# Substitutions in a minibinder against an archaeal acetyl-CoA decarbonylase/synthase subunit

The target was subunit epsilon 1 of the acetyl-CoA decarbonylase/synthase complex from Archaeoglobus fulgidus. The site covered a helix and neighboring loops, where nonpolar side chains lay among lysines and arginines.

Target sequence: MMEMAVAKEEKFPTAKRFDIADIQVSREATAVKPKVVANMIKRAKRPLLVTGGQLLKDEKLVEFAVKFAEKGIPIAATAGSSKPLIERGIKPVSKTYTLHQITQFLQDEEFQGFDGNGNYDTVIFLGFLPYYLSRMLSSLKHFSKITTIAIDEFYQPHAKFSFTNLTKDRELYYSMLQEVLDNL

Starting minibinder, 87 residues: SNELEEALKAADLSPLEFLRRLLAAASSPEEERVVRKMMQTLEEDGYAKYEDGPADEAASVLMVIVFSLDDEDYEIFLRLAKRFFSQ

Predicted starting complex, target first:
């Protein structure tokens, strides 16, 4: 029960926000705490969780995605991530598309959502390699009004909001995902 | 959410100046309390350094501050903001 002091010193957003000054050409994602992420999700009209291939490599990410779905958040699963979700009784809202295809749907002003009830206003990303996701987030920032939230362990400067970089403390990362869920 | 963020961008105010104008528009002790709480968050979380930043950065900072509010304070903020932007 000693890790909280370290986590408290690495808390958001002020320390990680200051790293944005090193990026010279574009505005960067605002770093966010788990409670803010939870409130963004709860207060969204049309939230969507997009899952990626890292779910095939980390069962804890699958467990977290299942918990998000159990809270009522629809999942669009990409890159084979649908399989571990379906095996646990979670039905993705879409057939399996690539992240690129999902991005194209989200950018289309005529897209009516995978359930026909309208496009999404808040899209959360879990389980991606950082460079692939970064390209798609940049596209969404330029060509949509969607609030993008990256909750991987890698800070995503091209999201609107992102967790800080958590690659050195996997348990802190998992605790932050759990804290988002605890506040939904 | 998206509508609030776009309104904040269009206002083109620094985070502090927006909160000052919101405070001046507050019509009850509860509205004043919520805006002062938001101003405290702005200062304590180090966002004051973004006062000279571009409008979309200011809007993102304000969105974080708004979504840091609990449900009761958020509803108070929304009523005040709706009145403020309808002027």
């Amino acid at each position: 029960m000693m890790e909280m002091a370290v986590a408290k010193e690495e808390k958001f957003p002020t320390a990680k926000r200051f790293d944005i000054a090193d990026i010279q050409v574009s505005r960067e994602a605002t770093a966010v705490k788990p409670k803010v992420v939870a409130n963004m999700i709860k207060r969204a009209k049309r939230p969507l969780l997009v899952t990626g291939g890292q779910l095939l490599k980390d069962e804890k990410l699958v467990e977290f995605a299942v918990k998000f779905a159990e809270k009522g958040i629809p999942i669009a699963a990409t890159a084979g991530s649908s399989k571990p979700l379906i095996e646990r009784g979670i039905k993705p809202v879409s057939k399996t598309y690539t992240l690129h295809q999902i991005t194209q749907f989200l950018q289309d002003e005529e897209f009516q959502g995978f359930d026909g009830n309208g496009n999404y206003d808040t899209v959360i990303f879990l389980g991606f390699l950082p460079y692939y996701l970064s390209r798609m987030l940049s596209s969404l920032k330029h060509f949509s009004k969607i609030t993008t939230i990256a909750i991987d362990e890698f800070y995503q400067p091209h999201a609107k909001f992102s967790f800080t970089n958590l690659t050195k403390d996997r348990e802190l990362y998992y605790s932050m995902l759990q804290e988002v869920l605890d506040n939904l | 959410s998206n509508e609030l963020e776009e309104a904040l961008k269009a206002a083109d105010l620094s985070p502090l100046e927006f909160l000052r104008r919101l405070l001046a528009a507050a019509s009850s002790p509860e509205e004043e309390r919520v805006v002062r709480k938001m101003m405290q968050t702005l200062e304590e979380d180090g966002y004051a350094k973004y006062e000279d930043g571009p409008a979309d950065e200011a809007a993102s900072v304000l969105m974080v501050i708004v979504f840091s509010l609990d449900d009761e304070d958020y509803e108070i903020f929304l009523r005040l903001a709706k009145r403020f932007f309808s002027q």

All structures and effects on binding described here came from computational prediction, and none was measured.

In the starting model, binder helix 4 placed V64 against target T30, V36 and F161, and F67 against target N39, M40 and R43. Around them, binder E5, D56 and D71 formed salt bridges with target K160, R27 and R43, respectively. Each round was compared with the working design, meaning the best variant up to that point.

## Round 1: D56->Q and F67->W

Together, D56->Q and F67->W in helix 4 were computed to be unfavorable. Neutral glutamine gave up the salt bridge to target R27. The bulkier tryptophan lay against target M40 and F161, holding N39 and R43 only through backbone hydrogen bonds, and the binder shifted. Either substitution could have been responsible, and neither was kept.

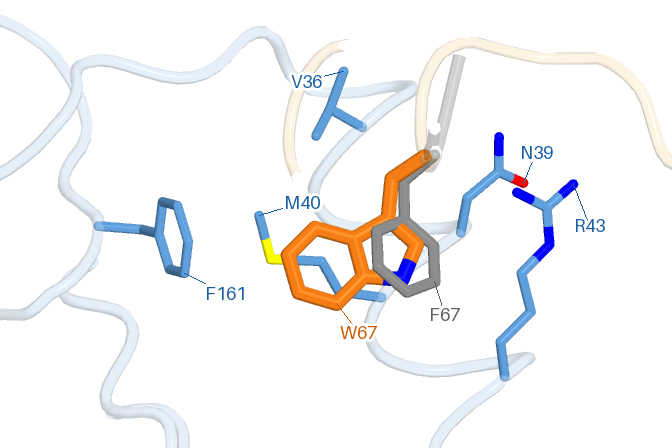
F67->W beside target V36, N39, M40, R43 and F161, with the old side chain gray, the new one orange and target residues blue. Throughout, dashed lines are the polar contacts of just the one model drawn; only those that persist from model to model count as bonds in the text.

## Round 2: V64->W

V64->W, also in helix 4, was predicted to diminish binding sharply and was discarded. Valine had nestled among target T30, V36 and F161, whereas tryptophan lost F161. The binder moved, and its F67 stopped resting against target N39. This patch probably had room for a compact branched side chain but not for a large double ring.

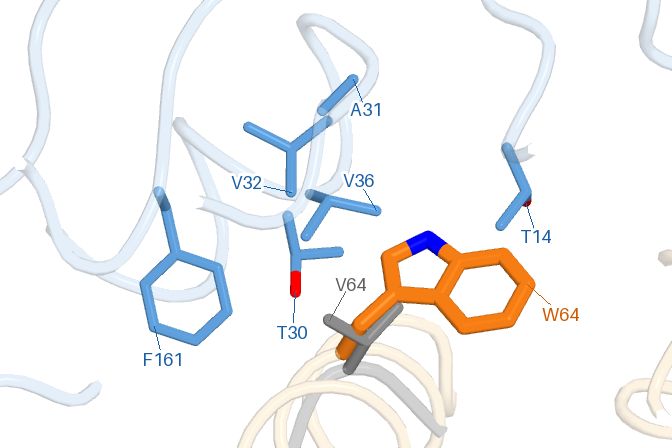
V64->W among target T14, T30, A31, V32, V36 and F161.

## Round 3: E5->D and S68->E

The predicted effect of E5->D in helix 1 with S68->E in helix 4 was neutral. The shorter aspartate still paired with target K160. Where serine had only grazed target V36, glutamate leaned on it and formed a salt bridge with target K33. The added contacts came with a shifted pose and no net benefit, so the working design stood.

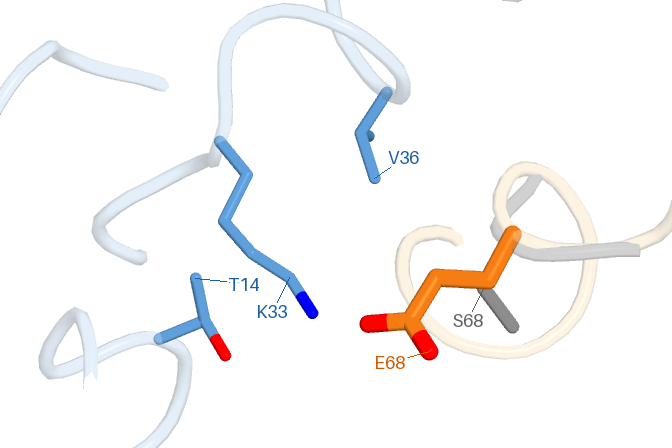
S68->E near target T14, K33 and V36.

## Round 4: P54->G and S60->D

P54->G in a loop and S60->D in helix 4 left predicted binding about level and were not retained. Unlike serine, aspartate formed salt bridges with target R27 and K160 and sat firmly against F161. Glycine lost the proline's contact with target R27, and the pose changed. A gain and a loss may have cancelled.

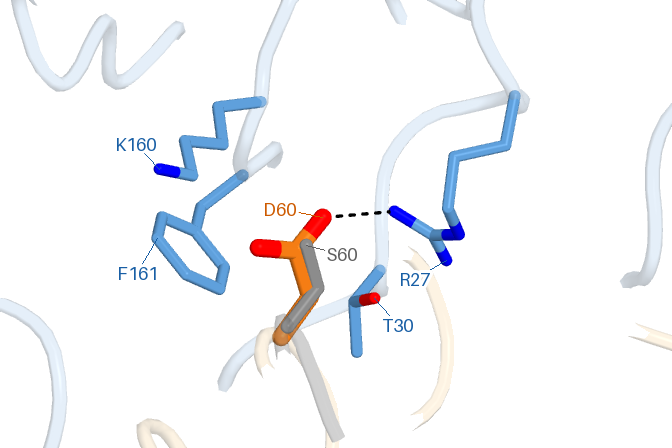
S60->D with target R27, T30, K160 and F161.

## Round 5: F67->D

F67->D was computed to make little difference, so phenylalanine stayed. Aspartate preserved the backbone hydrogen bond to target N39 and the contacts with N39 and M40, while meeting R43 through a salt bridge. Charge pairing may have compensated for the missing ring at this partly polar spot.

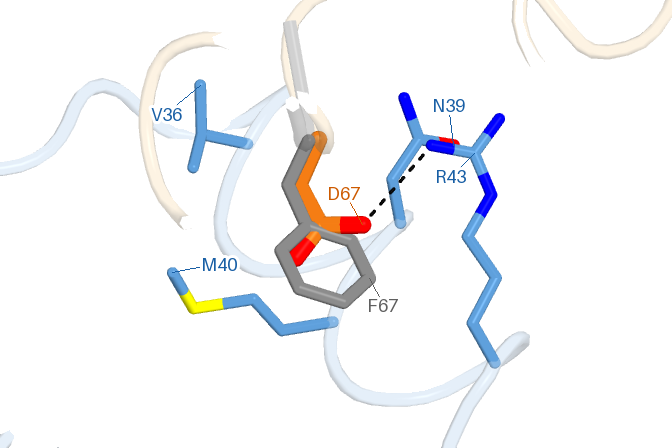
F67->D facing target V36, N39, M40 and R43.

## Round 6: K49->M

The loop substitution K49->M had a neutral predicted effect and was set aside. Lysine had no consistent partner, while methionine reached target I23 as the binder repositioned. Nonpolar side chains generally suit one another, but this contact outside the central patch brought no evident advantage.

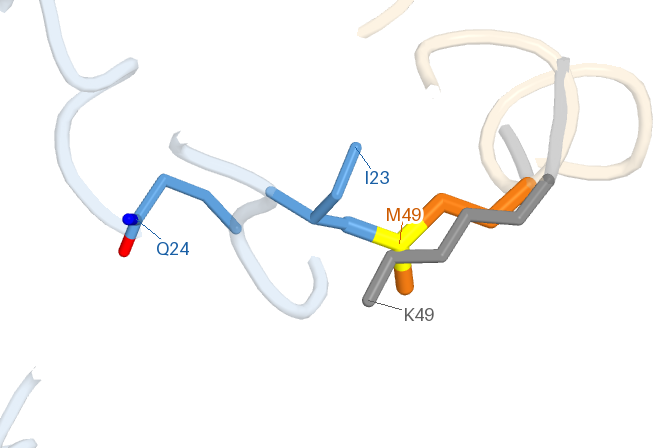
K49->M near target I23 and Q24, with the old binder overlaid on the new pose.

## Round 7: F67->M

F67->M was predicted to boost binding and entered the working design. Methionine touched the same target residues as phenylalanine, N39, M40 and R43, and retained the backbone hydrogen bond to N39. The pose adjusted, bringing binder S60 against target F161.

With its partners unchanged, the explanation may have been fit: a flexible nonpolar chain could follow this surface more closely than a rigid ring or a short acid.

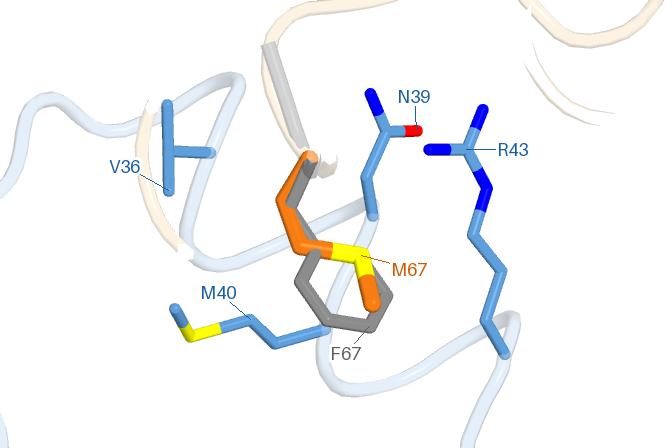
F67->M facing target V36, N39, M40 and R43.

## Round 8: S68->M and D71->Q

The variant with S68->M in helix 4 and D71->Q in helix 5 was expected to be a weaker binder and was dropped. Methionine made fuller contact with target V36 than serine had, while glutamine replaced the salt bridge to target R43 with a hydrogen bond. Added bulk, lost charge or their combination could have carried the cost.

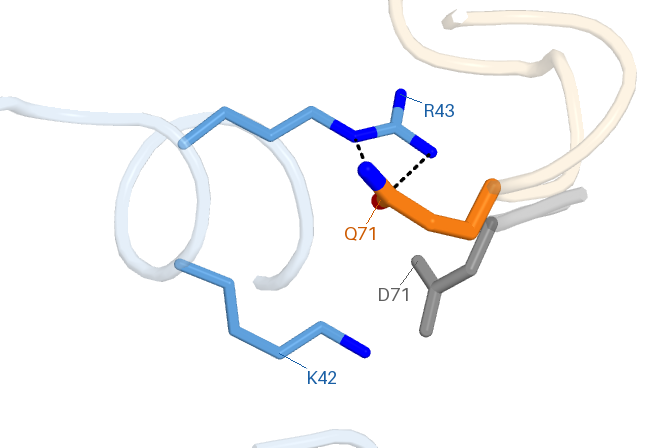
D71->Q beside target K42 and R43.

## Round 9: D52->N and S60->D

The predicted effect of D52->N with S60->D was slightly positive, and both were carried forward. Binder loop position 52 had no lasting target contact in either form. At position 60, aspartate kept the contact with target F161 and added a salt bridge to K160.

That bridge was a plausible source of the gain, but S60->D was never tested alone, and its pairing in round 4 had been neutral.

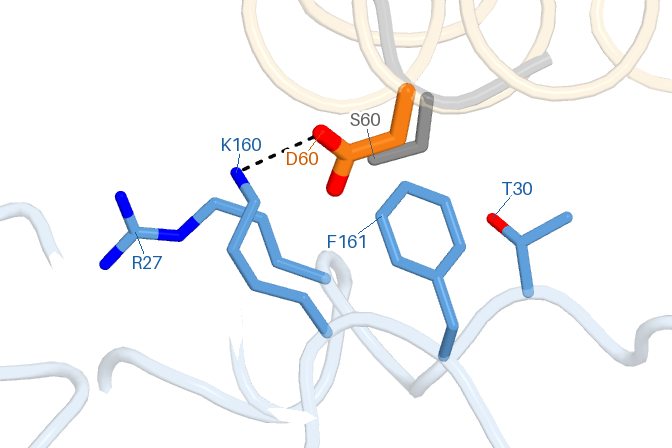
S60->D among target R27, T30, K160 and F161.

## Round 10: L42->M and L80->A

L42->M in helix 3 and L80->A in helix 5 were jointly computed to be unfavorable, so both leucines stayed. Neither position engaged the target before or after. Even so, binder V64 lost contact with target V32, and binder L69 lost its backbone hydrogen bond to target N39. Altered packing within the binder may have disturbed its binding face indirectly.

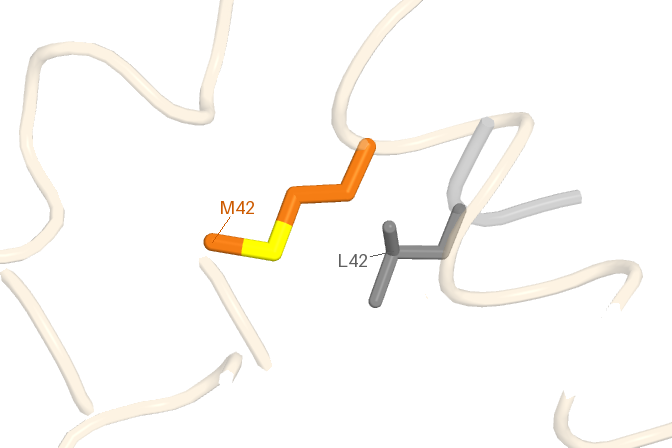
L42->M, with no target residue near enough to be shown.

## Round 11: S68->A

S68->A left predicted binding essentially unchanged and was not adopted. Serine had only brushed target K35, V36 and N39, and alanine stayed in similarly light contact with the latter two. The serine hydroxyl apparently contributed little.

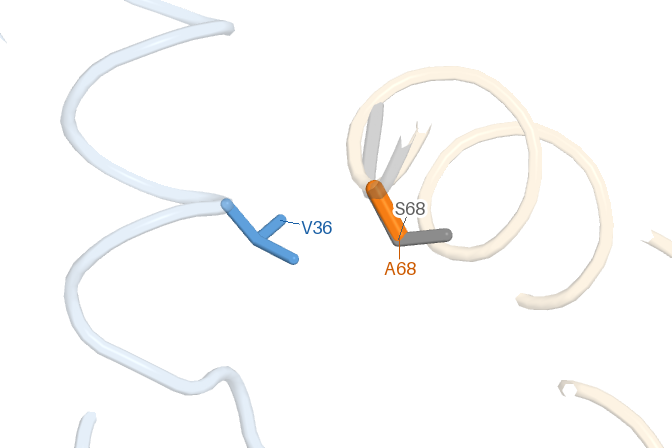
S68->A next to target V36.

## Round 12: K49->Y

K49->Y was predicted to diminish binding, and lysine was retained. Tyrosine gave this previously unengaged loop position a contact with target I20 and a hydrogen bond to its backbone. Binder Y47 and Y50 also gained partners. These additions did not explain the decline, a reminder that a more extensive interface need not be a more favorable one.

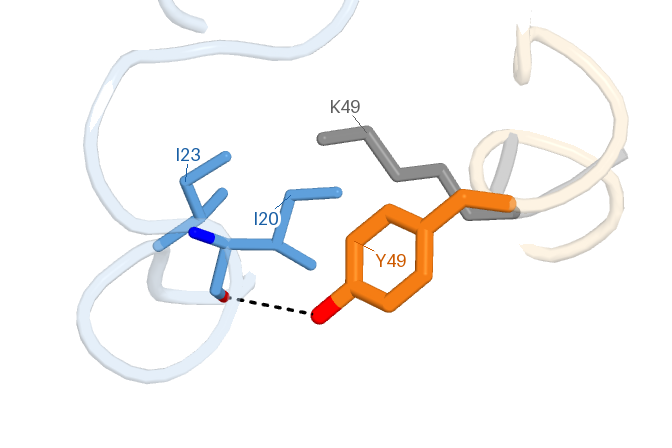
K49->Y near target I20 and I23, with the old binder superimposed on the new pose.

## Round 13: D56->W and Y74->W

D56->W in helix 4 and Y74->W in helix 5 were computed to be neutral as a pair and were not kept. The tryptophans lay against target R27 and R43, respectively, as their predecessors had. Binder D60 touched target K160 but lost its salt bridge to it. Aromatic rings can stack well on arginine, yet these larger side chains offered no net gain.

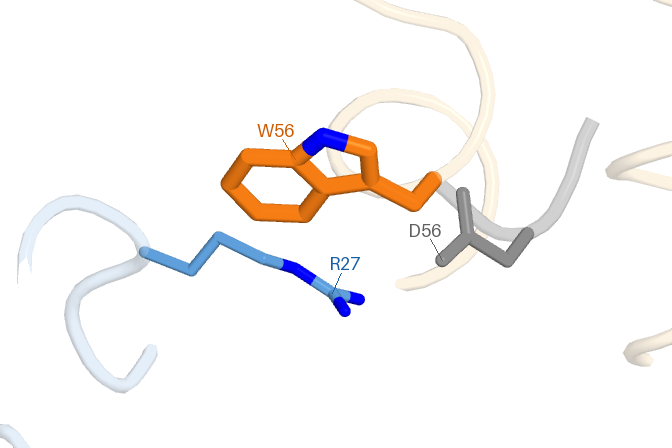
D56->W alongside target R27.

## Round 14: N2->E and D56->E

With N2->E in helix 1 and D56->E in helix 4, expected binding stayed about the same, and the working design was unchanged. Binder E2 turned a glancing contact with target K145 into a salt bridge. Meanwhile, position 56 let go of target R27, and binder D60 came away from target F161. The exchange appeared roughly even.

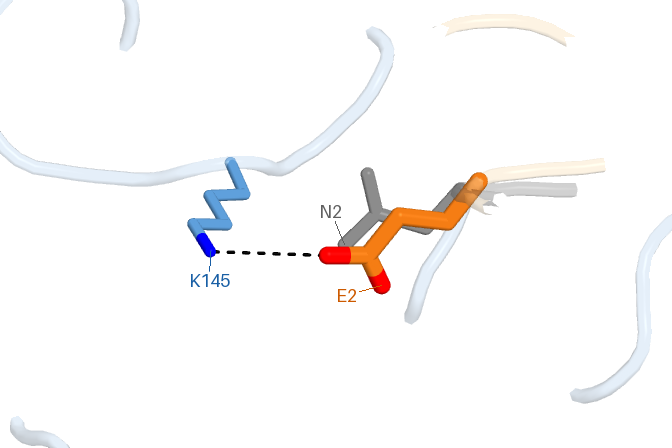
N2->E alongside target K145.

## Round 15: D71->S

D71->S had no appreciable predicted effect and was not carried forward. Serine gave up the salt bridges to target K42 and R43, while binder E6 gained one with target K145. Either that compensated, or the original bridges were worth little, as is common for pairs exposed to water. Lost charge alone therefore seemed an unlikely explanation for round 8.

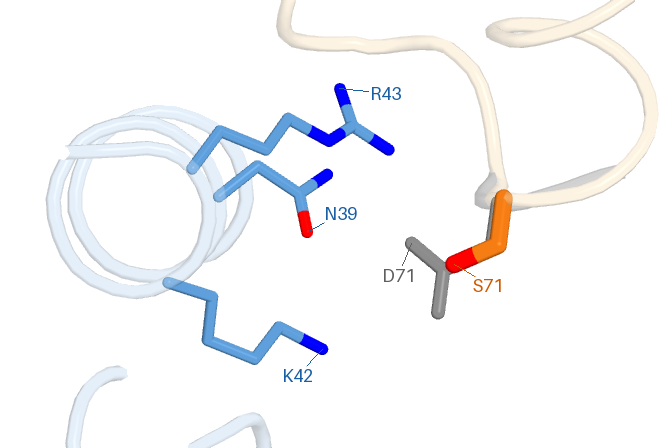
D71->S near target N39, K42 and R43.

## Round 16: E57->S

The predicted effect of E57->S in helix 4 was negative, so it was discarded. Glutamate had lacked a stable target partner, and serine settled against target V25. Although other contacts formed, binder V64 lost target V32, as in round 10. A poorer fit at the center may have outweighed the additions.

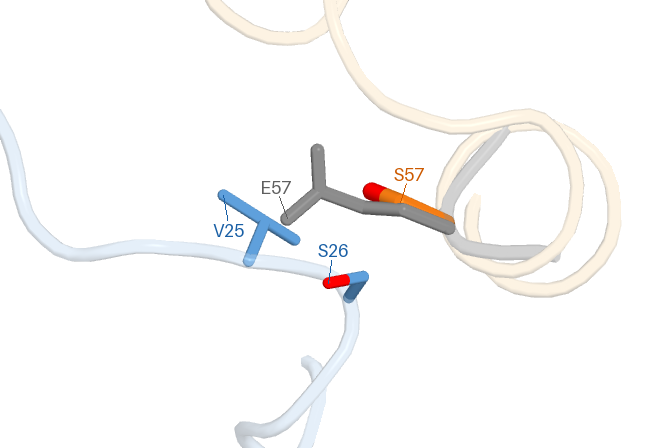
E57->S beside target V25 and S26.

## Round 17: E57->K

The E57->K variant was expected to be a stronger binder and became the working design. Where glutamate had made no regular contact, lysine donated hydrogen bonds to target T30 and the backbone of target E28. Binder Y47, P54 and D60 also closed against target T30, S26 and K160, respectively.

Serine had removed the negative charge too, so the benefit probably depended on lysine's long reach and its charged amino group.

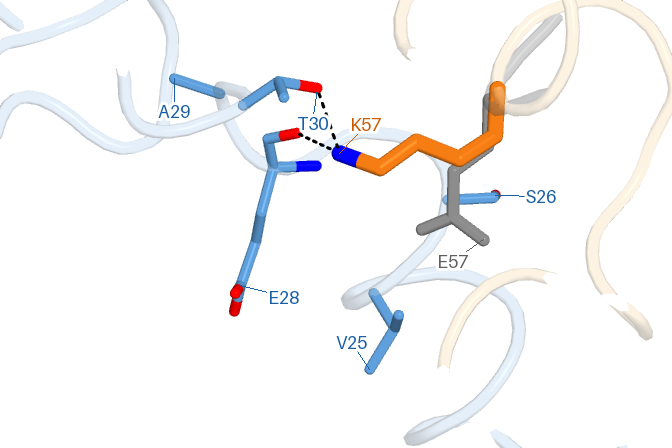
E57->K with target V25, S26, E28, A29 and T30.

## Round 18: G53->A

The loop substitution G53->A was computed to be neutral, and glycine remained. Glycine had no persistent target contact, and the added methyl group only skimmed target V25. Binder Y47 stopped resting on target T30, which suggested that this contact was dispensable.

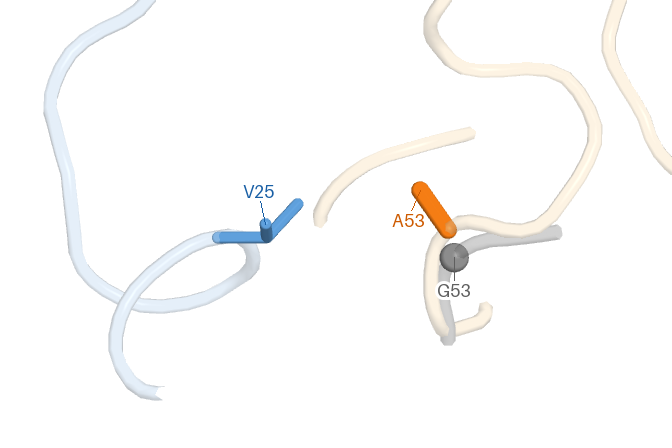
G53->A next to target V25.

## Round 19: S68->A

S68->A, now made alongside binder K57, again left predicted binding level and was not kept. Both serine and alanine made only faint contact with target K35, V36 and N39. New contacts from binder S14, L16 and E17 to target K8 brought no detectable benefit.

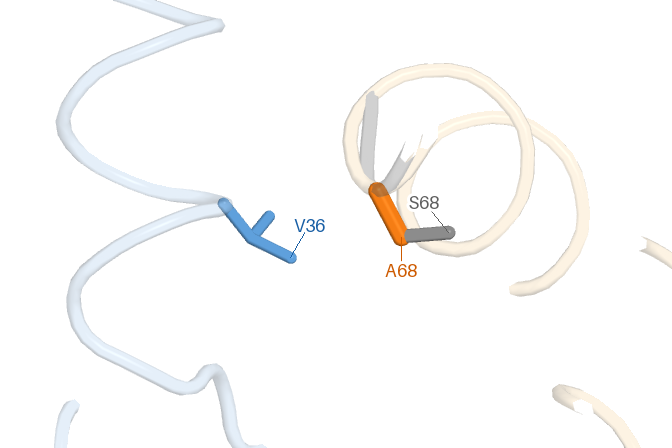
S68->A beside target V36, with the old binder overlaid on the new pose.

## The final design

The best design overall came from round 17 and carried D52->N, E57->K, S60->D and F67->M. It was expected to be a far stronger binder than the start, and its interface was modelled with confidence.

Final sequence: SNELEEALKAADLSPLEFLRRLLAAASSPEEERVVRKMMQTLEEDGYAKYENGPADKAADVLMVIVMSLDDEDYEIFLRLAKRFFSQ

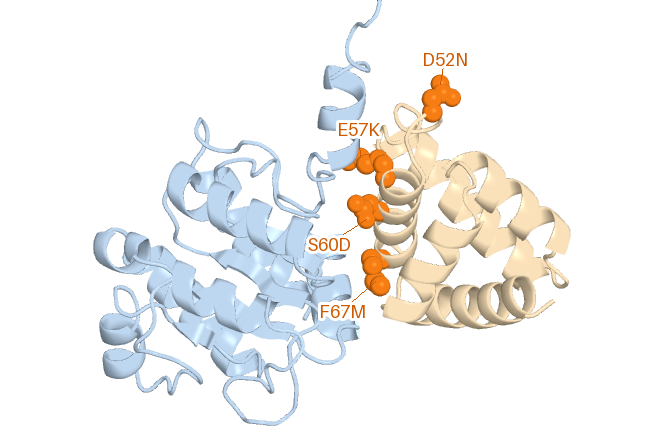
The final complex, with the target pale blue, the binder pale orange and side chains that differ from the start as orange spheres.

## What this target wanted from a binder

The predictions favored an interface carried by binder helix 4, with moderately sized nonpolar side chains at its center. Compact valine suited position 64, against target T30, V32, V36 and F161. Flexible methionine did best at position 67, against target N39, M40 and R43, with backbone hydrogen bonds from binder M67 and L69 alongside.

Around that center, they favored lysine at binder position 57, reaching target T30 and the E28 backbone, and, more tentatively, aspartate at position 60 facing target K160. Binder E5, D45 and D71 formed further salt bridges with the target's basic residues, although D71 was replaceable. Binder positions 53 and 68 tolerated alanine without gain.

The predictions argued most strongly against tryptophan at binder position 64, and also against serine at 57 and tyrosine at 49. Three combinations were disfavored without a single identifiable cause: D56->Q with F67->W, S68->M with D71->Q, and the joint replacement of L42 and L80 away from the interface. Overall, they rewarded a well-matched helix 4 more than extra contacts at the edges of the site.